Substitutions in an antibody Fv against a Streptomyces buecherae WXG100 protein

The target, a WXG100 family type VII secretion substrate: MRGADVELLRKLSRDFGKKESDVRSLISFLDTQTSSSESYWKGGKADKFRSDWTDFKPTMVKMAEALKSAKESANTNADNIERAT

The starting Fv: VH: QVQLVQSGAEVKKPGASVKVSCKASGYTFTSDIAHWVRQAPGQGLEWMGTIWPSLGLTNYAQKFQGRVSMTRDTSTSTVYMELSSLRYEDTAVYYCARAPKEMILKPKGFGGAALDYWGQGTLVTVSS VL: QSVLTQPASVSGSPGQSITISCTGTSSDGVNLNYVSWYQQHPGKAPKLMIYEVSKRPSGVSSRFSGSKSGNTASLTISGLQAEDEADYYCFSRGGGNYFVFGGGTKLTVL

Here is the predicted structure of the unmutated complex.
């Protein structure tokens, strides 16, 4: 891989970084919407819905972490190529 | 170092609109959340709304729903708050403040609410 | 009035400890598990003093501490000093309005 390929790897890294931020923002937003539902939706079914969200959230956080790892991997490979050339 | 630098003071007539800017530096703009808070003379702090800059998602306090719009420009790391149909009661200092994602996003349970860095404030005066 | 109730004012003498309360109700969807506290001197922006009930950010004196019991959060200032004279606000998730400040407490150091 050459200098042009390095820049494409850097772009791939930035793309994954952007999507990590997007996913974390989505989780944080839905946390806020779900928490706020306590003011207008009460009872056993409402409690279940909010509990289900908090149980699902670790799966979404793991997706964000995977996107971060992919970003870092692409950037590390670009760094390695730059040193070799 | 984290900084939030706001646009200058404004004088507006009733019925007009005002748009206040808040330029962020010293952190990754899209990784954190911004709030807008105002304070009328001699009064307490009042939460107006929140913007998630990464996706441009917003929540507004019910009091301002329909009159407030919060936007961002990721290329300039700037958030904006626009308040329309201004009244004398809208005379206040308007602050932007940052909420870091680490303090508000938890893997278990709901996250918190903390505003660790604040802009200097923008005085908006509504007068005839 | 805010759904978070604070006393309008408190006072103390230098060296004393004082406590400022912030009370919500569960019917308003208030969640004090992540309450934060702000100090504001006249003409200045607020400063974060406590977050997540009891955590201090870097640079905040250990004289400031926070706690929660039931639907009441508390900010305690020990060894009261003249520069502690300011307005203090609690901030929390607030149900339908998403987030809410308490009404504020003026601390006077006598």
């Amino acid at each position: 891989m050459r200098g042009a390929d390095v820049e494409l790897l850097r772009k791939l890294s930035r793309d994954f970084g952007k999507k990590e931020s997007d996913v974390r923002s989505l989780i944080s937003f839905l946390d806020t919407q779900t928490s706020s539902s306590e003011s207008y939706w009460k009872g056993g079914k409402a409690d279940k819905f909010r509990s289900d969200w908090t149980d699902f959230k670790p799966t979404m956080v793991k997706m964000a972490e995977a996107l971060k790892s992919a970003k870092e991997s692409a950037n590390t490979n670009a760094d390695n190529i730059e040193r070799a050339t | 170092q984290v900084q939030l630098v706001q646009s200058g003071a404004e004088v507006k007539k009733p019925g007009a609109s005002v748009k206040v800017s808040c330029k962020a530096s010293g952190y990754t703009f899209t990784s954190d959340i911004a709030h807008w808070v105002r304070q009328a003379p001699g009064q307490g702090l009042e939460w107006m709304g929140t913007i998630w800059p990464s996706l441009g998602l917003t929540n507004y306090a019910q009091k301002f729903q329909g009159r407030v719009s919060m936007t961002r420009d990721t290329s300039t790391s700037t958030v904006y708050m626009e308040l329309s149909s201004l009244r004398y009661e809208d005379t206040a200092v308007y602050y932007c403040a940052r909420a870091p994602k680490e303090m508000i996003l938890k893997p278990k349970g709901f996250g918190g609410a903390a505003l660790d860095y604040w802009g200097q404030g923008t005085l908006v005066t509504v007068s005839s | 009035q805010s759904v978070l109730t604070q006393p309008a004012s408190v006072s103390g003498s230098p060296g004393q400890s004082i406590t400022i309360s912030c009370t919500g109700t569960s019917s308003d969807g208030v969640n004090l598990n992540y309450v934060s506290w702000y100090q504001q001197h006249p003409g200045k922006a607020p400063k974060l003093m406590i977050y997540e009930v009891s955590k201090r950010p870097s640079g905040v004196s250990s004289r400031f501490s926070g706690s929660k019991s039931g639907n009441t959060a508390s900010l305690t200032i020990s060894g009261l000093q003249a520069e502690d004279e300011a307005d203090y606000y609690c901030f929390s998730r607030g149900g339908g309005n998403y987030f809410v400040f308490g009404g504020g407490t003026k601390l006077t150091v006598l």

The site is helical, spanning target residues K18 to S39 and R50 to V61. At the outset, heavy-chain CDR-H2 lies along target K18 to Q33, CDR-H3 reaches both stretches, and light-chain CDR-L3 meets target T32, S36 and S39. Numbering runs sequentially along each chain, not by an antibody scheme. All structures and binding outcomes here are computed rather than measured. Each variant is built on and compared with the current lead, initially the starting Fv.

Is heavy-chain P107L/F110Q with light-chain S27N/D28N harmful or helpful? Very harmful, the prediction suggests, and no reliable pose emerges. Heavy-chain F110 rests against target D31, T34, S35, W53 and T54, while the other three positions only graze the target. Trading that broad ring for a polar amide is a plausible cause, though nothing isolates it.

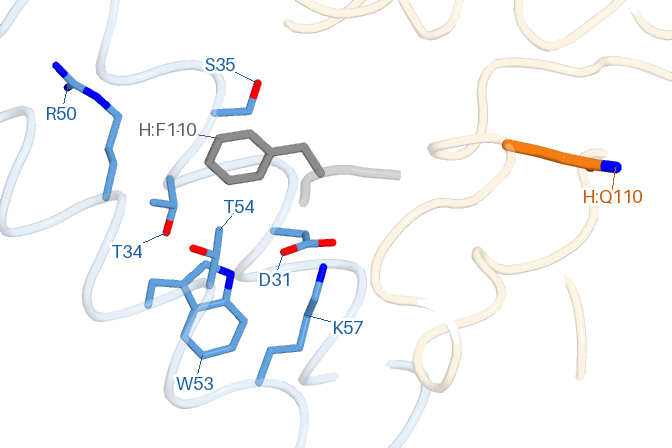
Heavy-chain F110Q overlaid on the earlier pose near target T34, W53 and T54, with the old side chain gray, the new one orange and target residues blue. Throughout, dashed lines are the polar contacts of just the one model drawn; the text follows the consensus of the predictions, so the two can differ.

Is the heavy-chain S31N/I33H/A99T/K101F variant a weaker or stronger partner for the target? Stronger, by prediction, and it becomes the current lead. Heavy-chain N31 adds a hydrogen bond to target S21 and packs against target R24. Heavy-chain K101 only brushed that arginine, whereas F101 packs against target R24, I27 and S28; a ring probably suits this patch better than another positive charge. The other two substitutions change little contact.

Nearby, heavy-chain T30 bonds to target S21 and heavy-chain I104 settles against target S28 and D31. Heavy-chain L105 leaves target R24 and I27, and heavy-chain K106 loses its backbone bond to target K57.

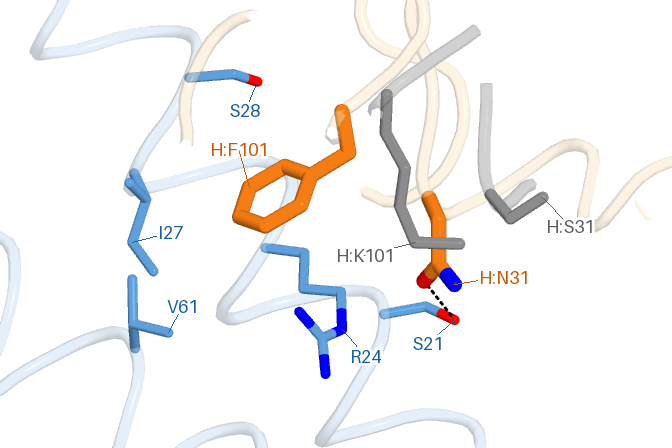
Heavy-chain K101F and S31N with target S21, R24, I27 and S28.

Does heavy-chain I104L/F110Y/G111Q with light-chain Y98E improve or worsen binding? It sharply worsens predicted binding, leaving the pose uncertain. In the current lead, heavy-chain I104 and G111 make backbone hydrogen bonds to target K57 and D31, respectively. Reshaping both, along with the heavy-chain F110 ring, may disturb a closely fitted loop. Light-chain E98 also puts a charge where a ring meets target S36.

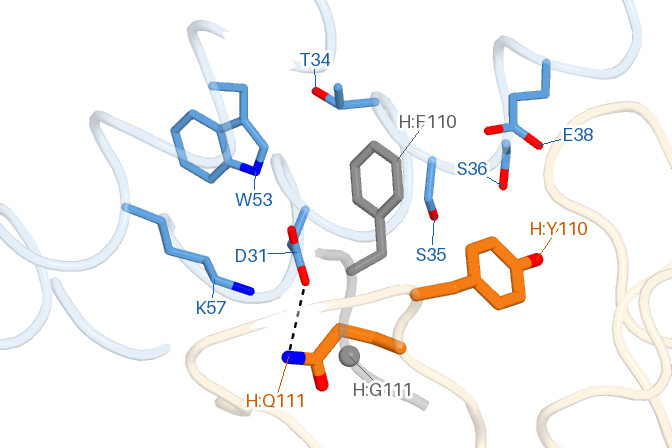
Heavy-chain F110Y and G111Q near target D31, T34, S35 and W53.

Is heavy-chain G111L with light-chain F99W harmful or helpful? Severely harmful, it is predicted, with no dependable placement. Both add bulk at close contacts: heavy-chain G111 bonds through its backbone to target D31, and light-chain F99 sits against target T32. Glycine permits tight approaches and unusual backbone angles, so leucine may not fit, but the tryptophan could equally be responsible.

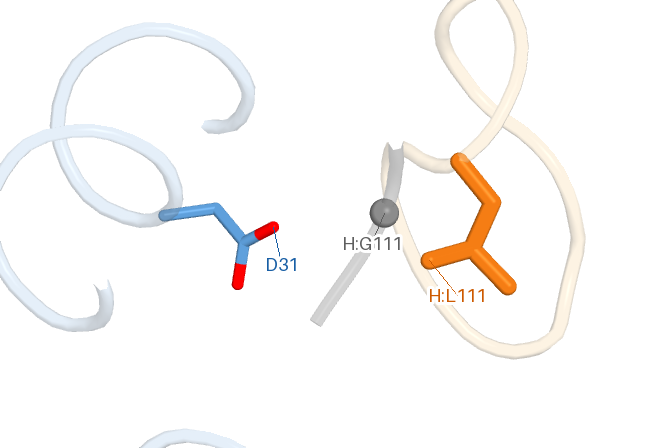
Heavy-chain G111L beside target D31.

Is the variant with heavy-chain H33D and light-chain G96K a weaker or stronger partner? It is predicted to be stronger and takes over as the current lead. Heavy-chain H33 hardly reaches target S28, but D33 hydrogen-bonds to it, as suits a carboxylate facing a hydroxyl. Light-chain position 96 skims target S39 before and after.

Light-chain R93 gains a salt bridge to target D31 and trades a hydrogen bond to target S35 for one to T32, while heavy-chain F101 slips off target S28. The new polar pairings may explain the gain, though neither substitution is tested alone.

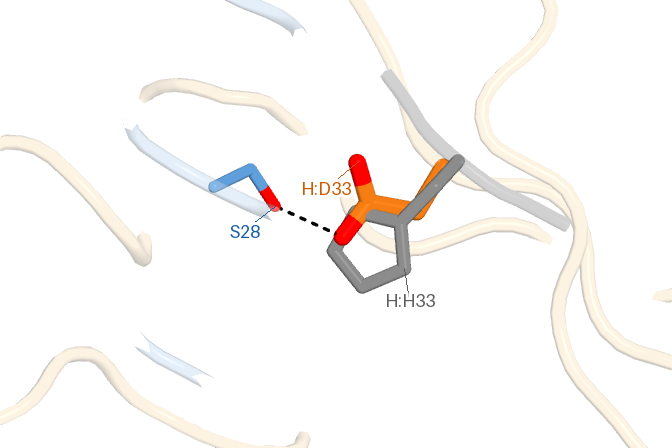
Heavy-chain H33D beside target S28.

Does heavy-chain T30D/K106N with light-chain V35A/Y98F improve or worsen binding? It improves computed binding, so all four join the current lead. The contacts offer little explanation. Heavy-chain D30 gives up the threonine's hydrogen bond to target S21, heavy-chain N106 still just grazes target K57, and light-chain position 35 has no lasting contact. Light-chain F98 stays against target S36 but leaves T32. Elsewhere, light-chain N31 gains a hydrogen bond to target E38, and light-chain R93 loses its bond to target T32.

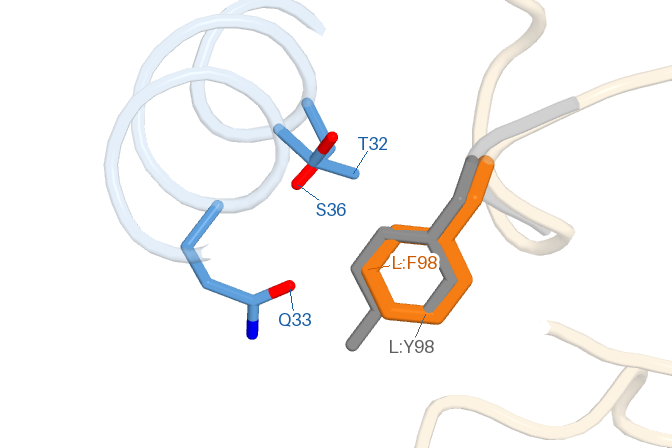
Light-chain Y98F with target T32, Q33 and S36.

Is heavy-chain D33A/S54I with light-chain G29A/F98P harmful or helpful? Very harmful in the prediction, which settles on no clear pose. Alanine cannot supply the bond from heavy-chain D33 to target S28. Isoleucine lacks the hydroxyl of heavy-chain S54, which lies against target S21 and hydrogen-bonds to target K18 and D22. Proline removes the light-chain ring from target S36, while light-chain G29 has no steady contact to lose. Several losses may add up.

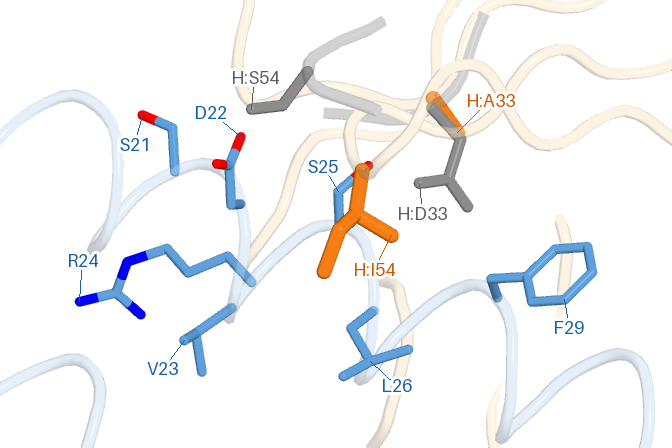
Heavy-chain S54I and D33A overlaid on the earlier pose near target S21, D22 and S25.

Is the variant with heavy-chain D30L/T58M/L105W and light-chain F99R a weaker or stronger partner? Much weaker, by prediction, and it cannot be placed reliably. Heavy-chain L105 now packs against target V61, where tryptophan may be too large. Light-chain R99 brings a charge to the ring's contact with target T32. Heavy-chain D30 and T58 contribute little direct contact, so the first two look likelier causes.

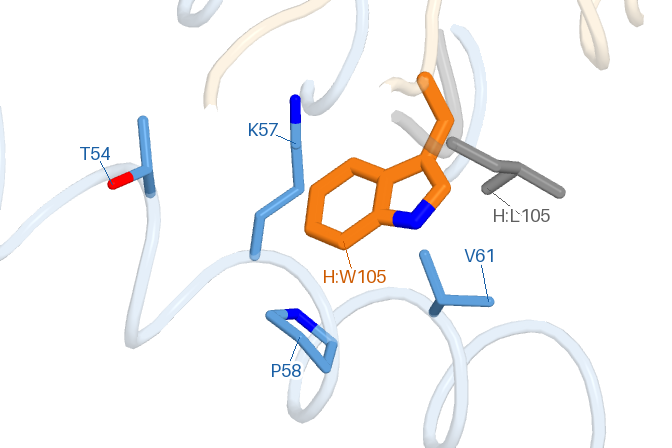
Heavy-chain L105W overlaid on the earlier pose near target K57, P58 and V61.

Does heavy-chain S54T/G56R improve or worsen binding? It worsens predicted binding, and the current lead stays. Heavy-chain T54 keeps contact with target S21 and one bond to D22, but loses the serine's bonds to target K18 and the D22 backbone, bonding to target S25 instead. Heavy-chain P53 replaces L55 against that same target serine. The added methyl may shift the loop, although losing heavy-chain G56 could too, even with no steady target contact from glycine or arginine.

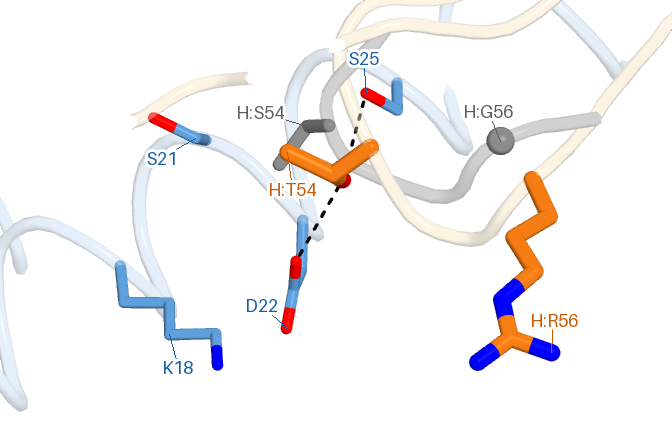
Heavy-chain S54T and G56R with target K18, S21, D22 and S25.

Is heavy-chain D33E/F110W harmful or helpful? Harmful, according to the prediction. Heavy-chain E33 preserves the bond to target S28. Heavy-chain W110 keeps target T34, S35, R50 and W53 and adds a hydrogen bond to target E38, but loses target D31 and T54. Heavy-chain I104 also leaves target D31 and cedes its K57 bond to heavy-chain N106, while light-chain N31 loses target E38. The larger ring seems to unsettle its neighbors, though the longer acid may contribute.

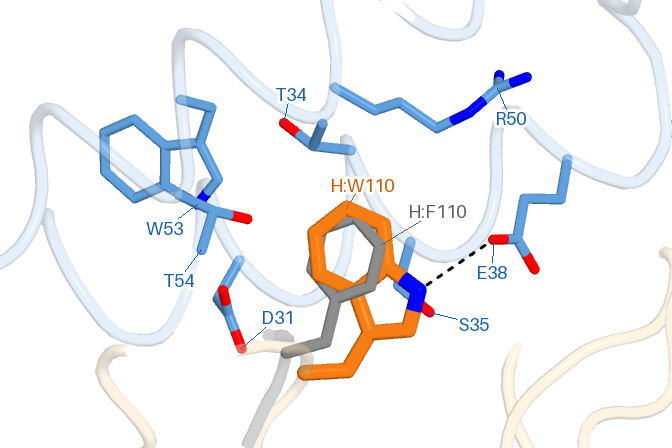
Heavy-chain F110W among target D31, T34, S35, E38, R50, W53 and T54.

Is the variant with heavy-chain T58P and light-chain F98L a weaker or stronger partner? Far weaker, the modelling indicates, with no trustworthy pose. Heavy-chain T58 has no stable target contact, but proline could distort the backbone between heavy-chain L57 and N59, which meet target F29 and Q33. Light-chain L98 might also cover target S36 less well than a flat ring.

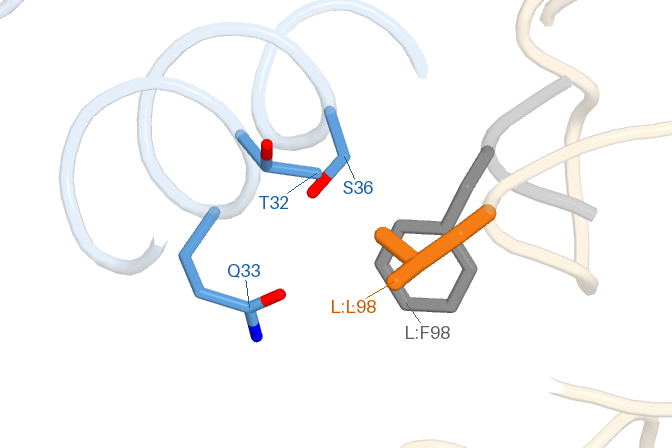
Light-chain F98L with target T32, Q33 and S36.

Does heavy-chain P53R/S54D/L57V with light-chain R93L improve or worsen binding? It greatly worsens expected binding, and no pose is well supported. Heavy-chain D54 would place an acid beside target D22, and R53 replaces a rigid proline that brushes target S25. The shorter heavy-chain V57 may fall short of target F29. Light-chain L93 can form neither the arginine's salt bridge to target D31 nor its hydrogen bond to target S35. Any of these could matter.

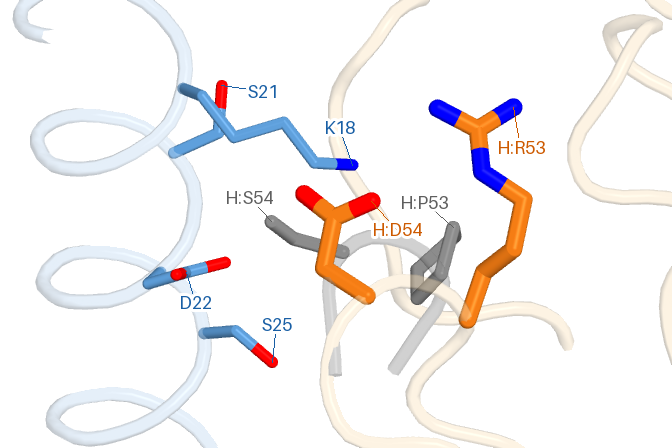
Heavy-chain S54D and P53R with target K18, S21, D22 and S25.

Is heavy-chain S54G/L55I/F101Y/F110Y harmful or helpful? Very harmful, as predicted, and the placement becomes unclear. Each change looks modest, but all fall on heavy-chain contact residues. G54 loses the hydroxyl near target K18 and D22, and I55 alters the branching against target D22, S25 and L26. The tyrosines add hydroxyls that may lack room or partners near target I27 and W53.

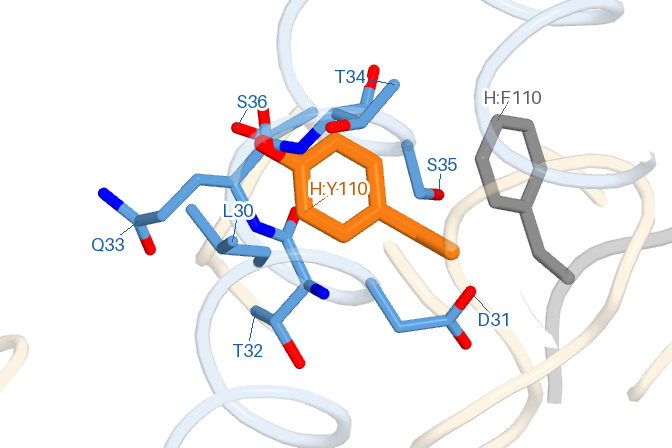
Heavy-chain F110Y overlaid on the earlier pose near target D31, T34 and S35.

Is the heavy-chain L55R/G111H variant a weaker or stronger partner? Much weaker by computation, without a convincing pose. Arginine might pair with target D22, but sacrifices the leucine's nonpolar fit against target S25 and L26. Histidine, like glutamine and leucine before it, adds a side chain where heavy-chain G111 approaches target D31. Crowding would fit all three results, though each involves other substitutions.

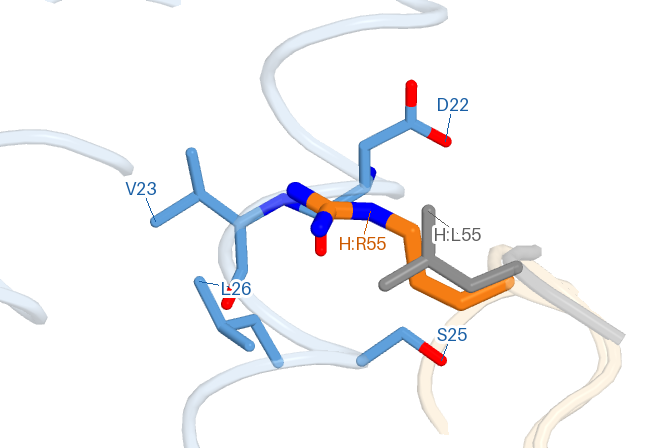
Heavy-chain L55R overlaid on the earlier pose near target D22, S25 and L26.

Does heavy-chain W52L/F101E/I104K/G109Q improve or worsen binding? It drastically worsens predicted binding, with no credible pose. Heavy-chain W52 covers target S25, S28, F29 and T32 and hydrogen-bonds to S28; leucine offers less surface and no side-chain donor. Heavy-chain E101 and K104 put charges into packing sites by target I27 and S28. Heavy-chain Q109 may strain a backbone that bonds to target K57. Their separate effects are unknown.

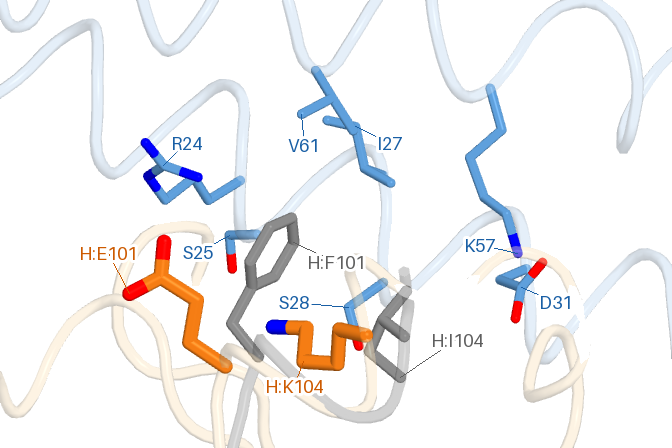
Heavy-chain I104K and F101E overlaid on the earlier pose near target R24, I27, S28, D31 and K57.

The best design overall carries heavy-chain T30D/S31N/I33D/A99T/K101F/K106N and light-chain V35A/G96K/Y98F. It is predicted to bind far better than the starting Fv, with moderate confidence in the modelled interface.

Its sequence: VH: QVQLVQSGAEVKKPGASVKVSCKASGYTFDNDDAHWVRQAPGQGLEWMGTIWPSLGLTNYAQKFQGRVSMTRDTSTSTVYMELSSLRYEDTAVYYCARTPFEMILNPKGFGGAALDYWGQGTLVTVSS VL: QSVLTQPASVSGSPGQSITISCTGTSSDGVNLNYASWYQQHPGKAPKLMIYEVSKRPSGVSSRFSGSKSGNTASLTISGLQAEDEADYYCFSRGGKNFFVFGGGTKLTVL

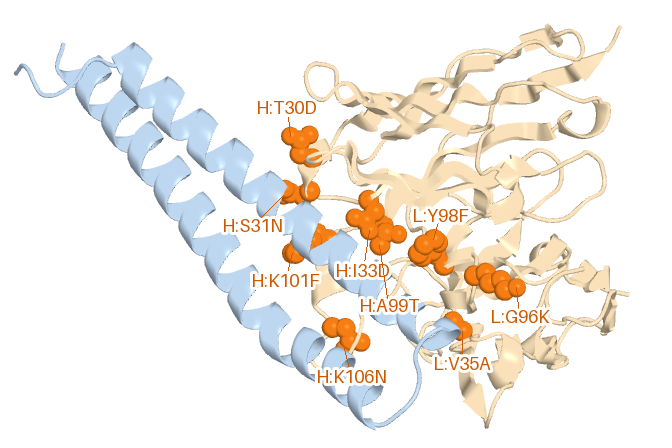
The final complex, with the target pale blue, the binder pale orange and side chains that differ from the start as orange spheres.

Since substitutions always come in groups, preferences at single positions remain inferences. For packing, the predictions favor heavy-chain W52, L55 and L57 along target S25 to T32, heavy-chain F101 against target R24 and I27, and heavy-chain F110 between target T34 and W53. Aliphatic heavy-chain I104 and L105 cover target S28, D31 and V61, and light-chain rings at 98 and 99 meet target S36 and T32.

For polar contacts, they favor short heavy-chain side chains: N31 for target S21, D33 for target S28, and S54 for target K18 and D22. Light-chain R93 supplies a positive partner for target D31, while glycines at heavy-chain 109 and 111 bring the backbone to target K57 and D31.

The predictions argue against adding side chains to those glycines, replacing heavy-chain S54 or F110 even conservatively, and putting charges or extra bulk into the established nonpolar contacts.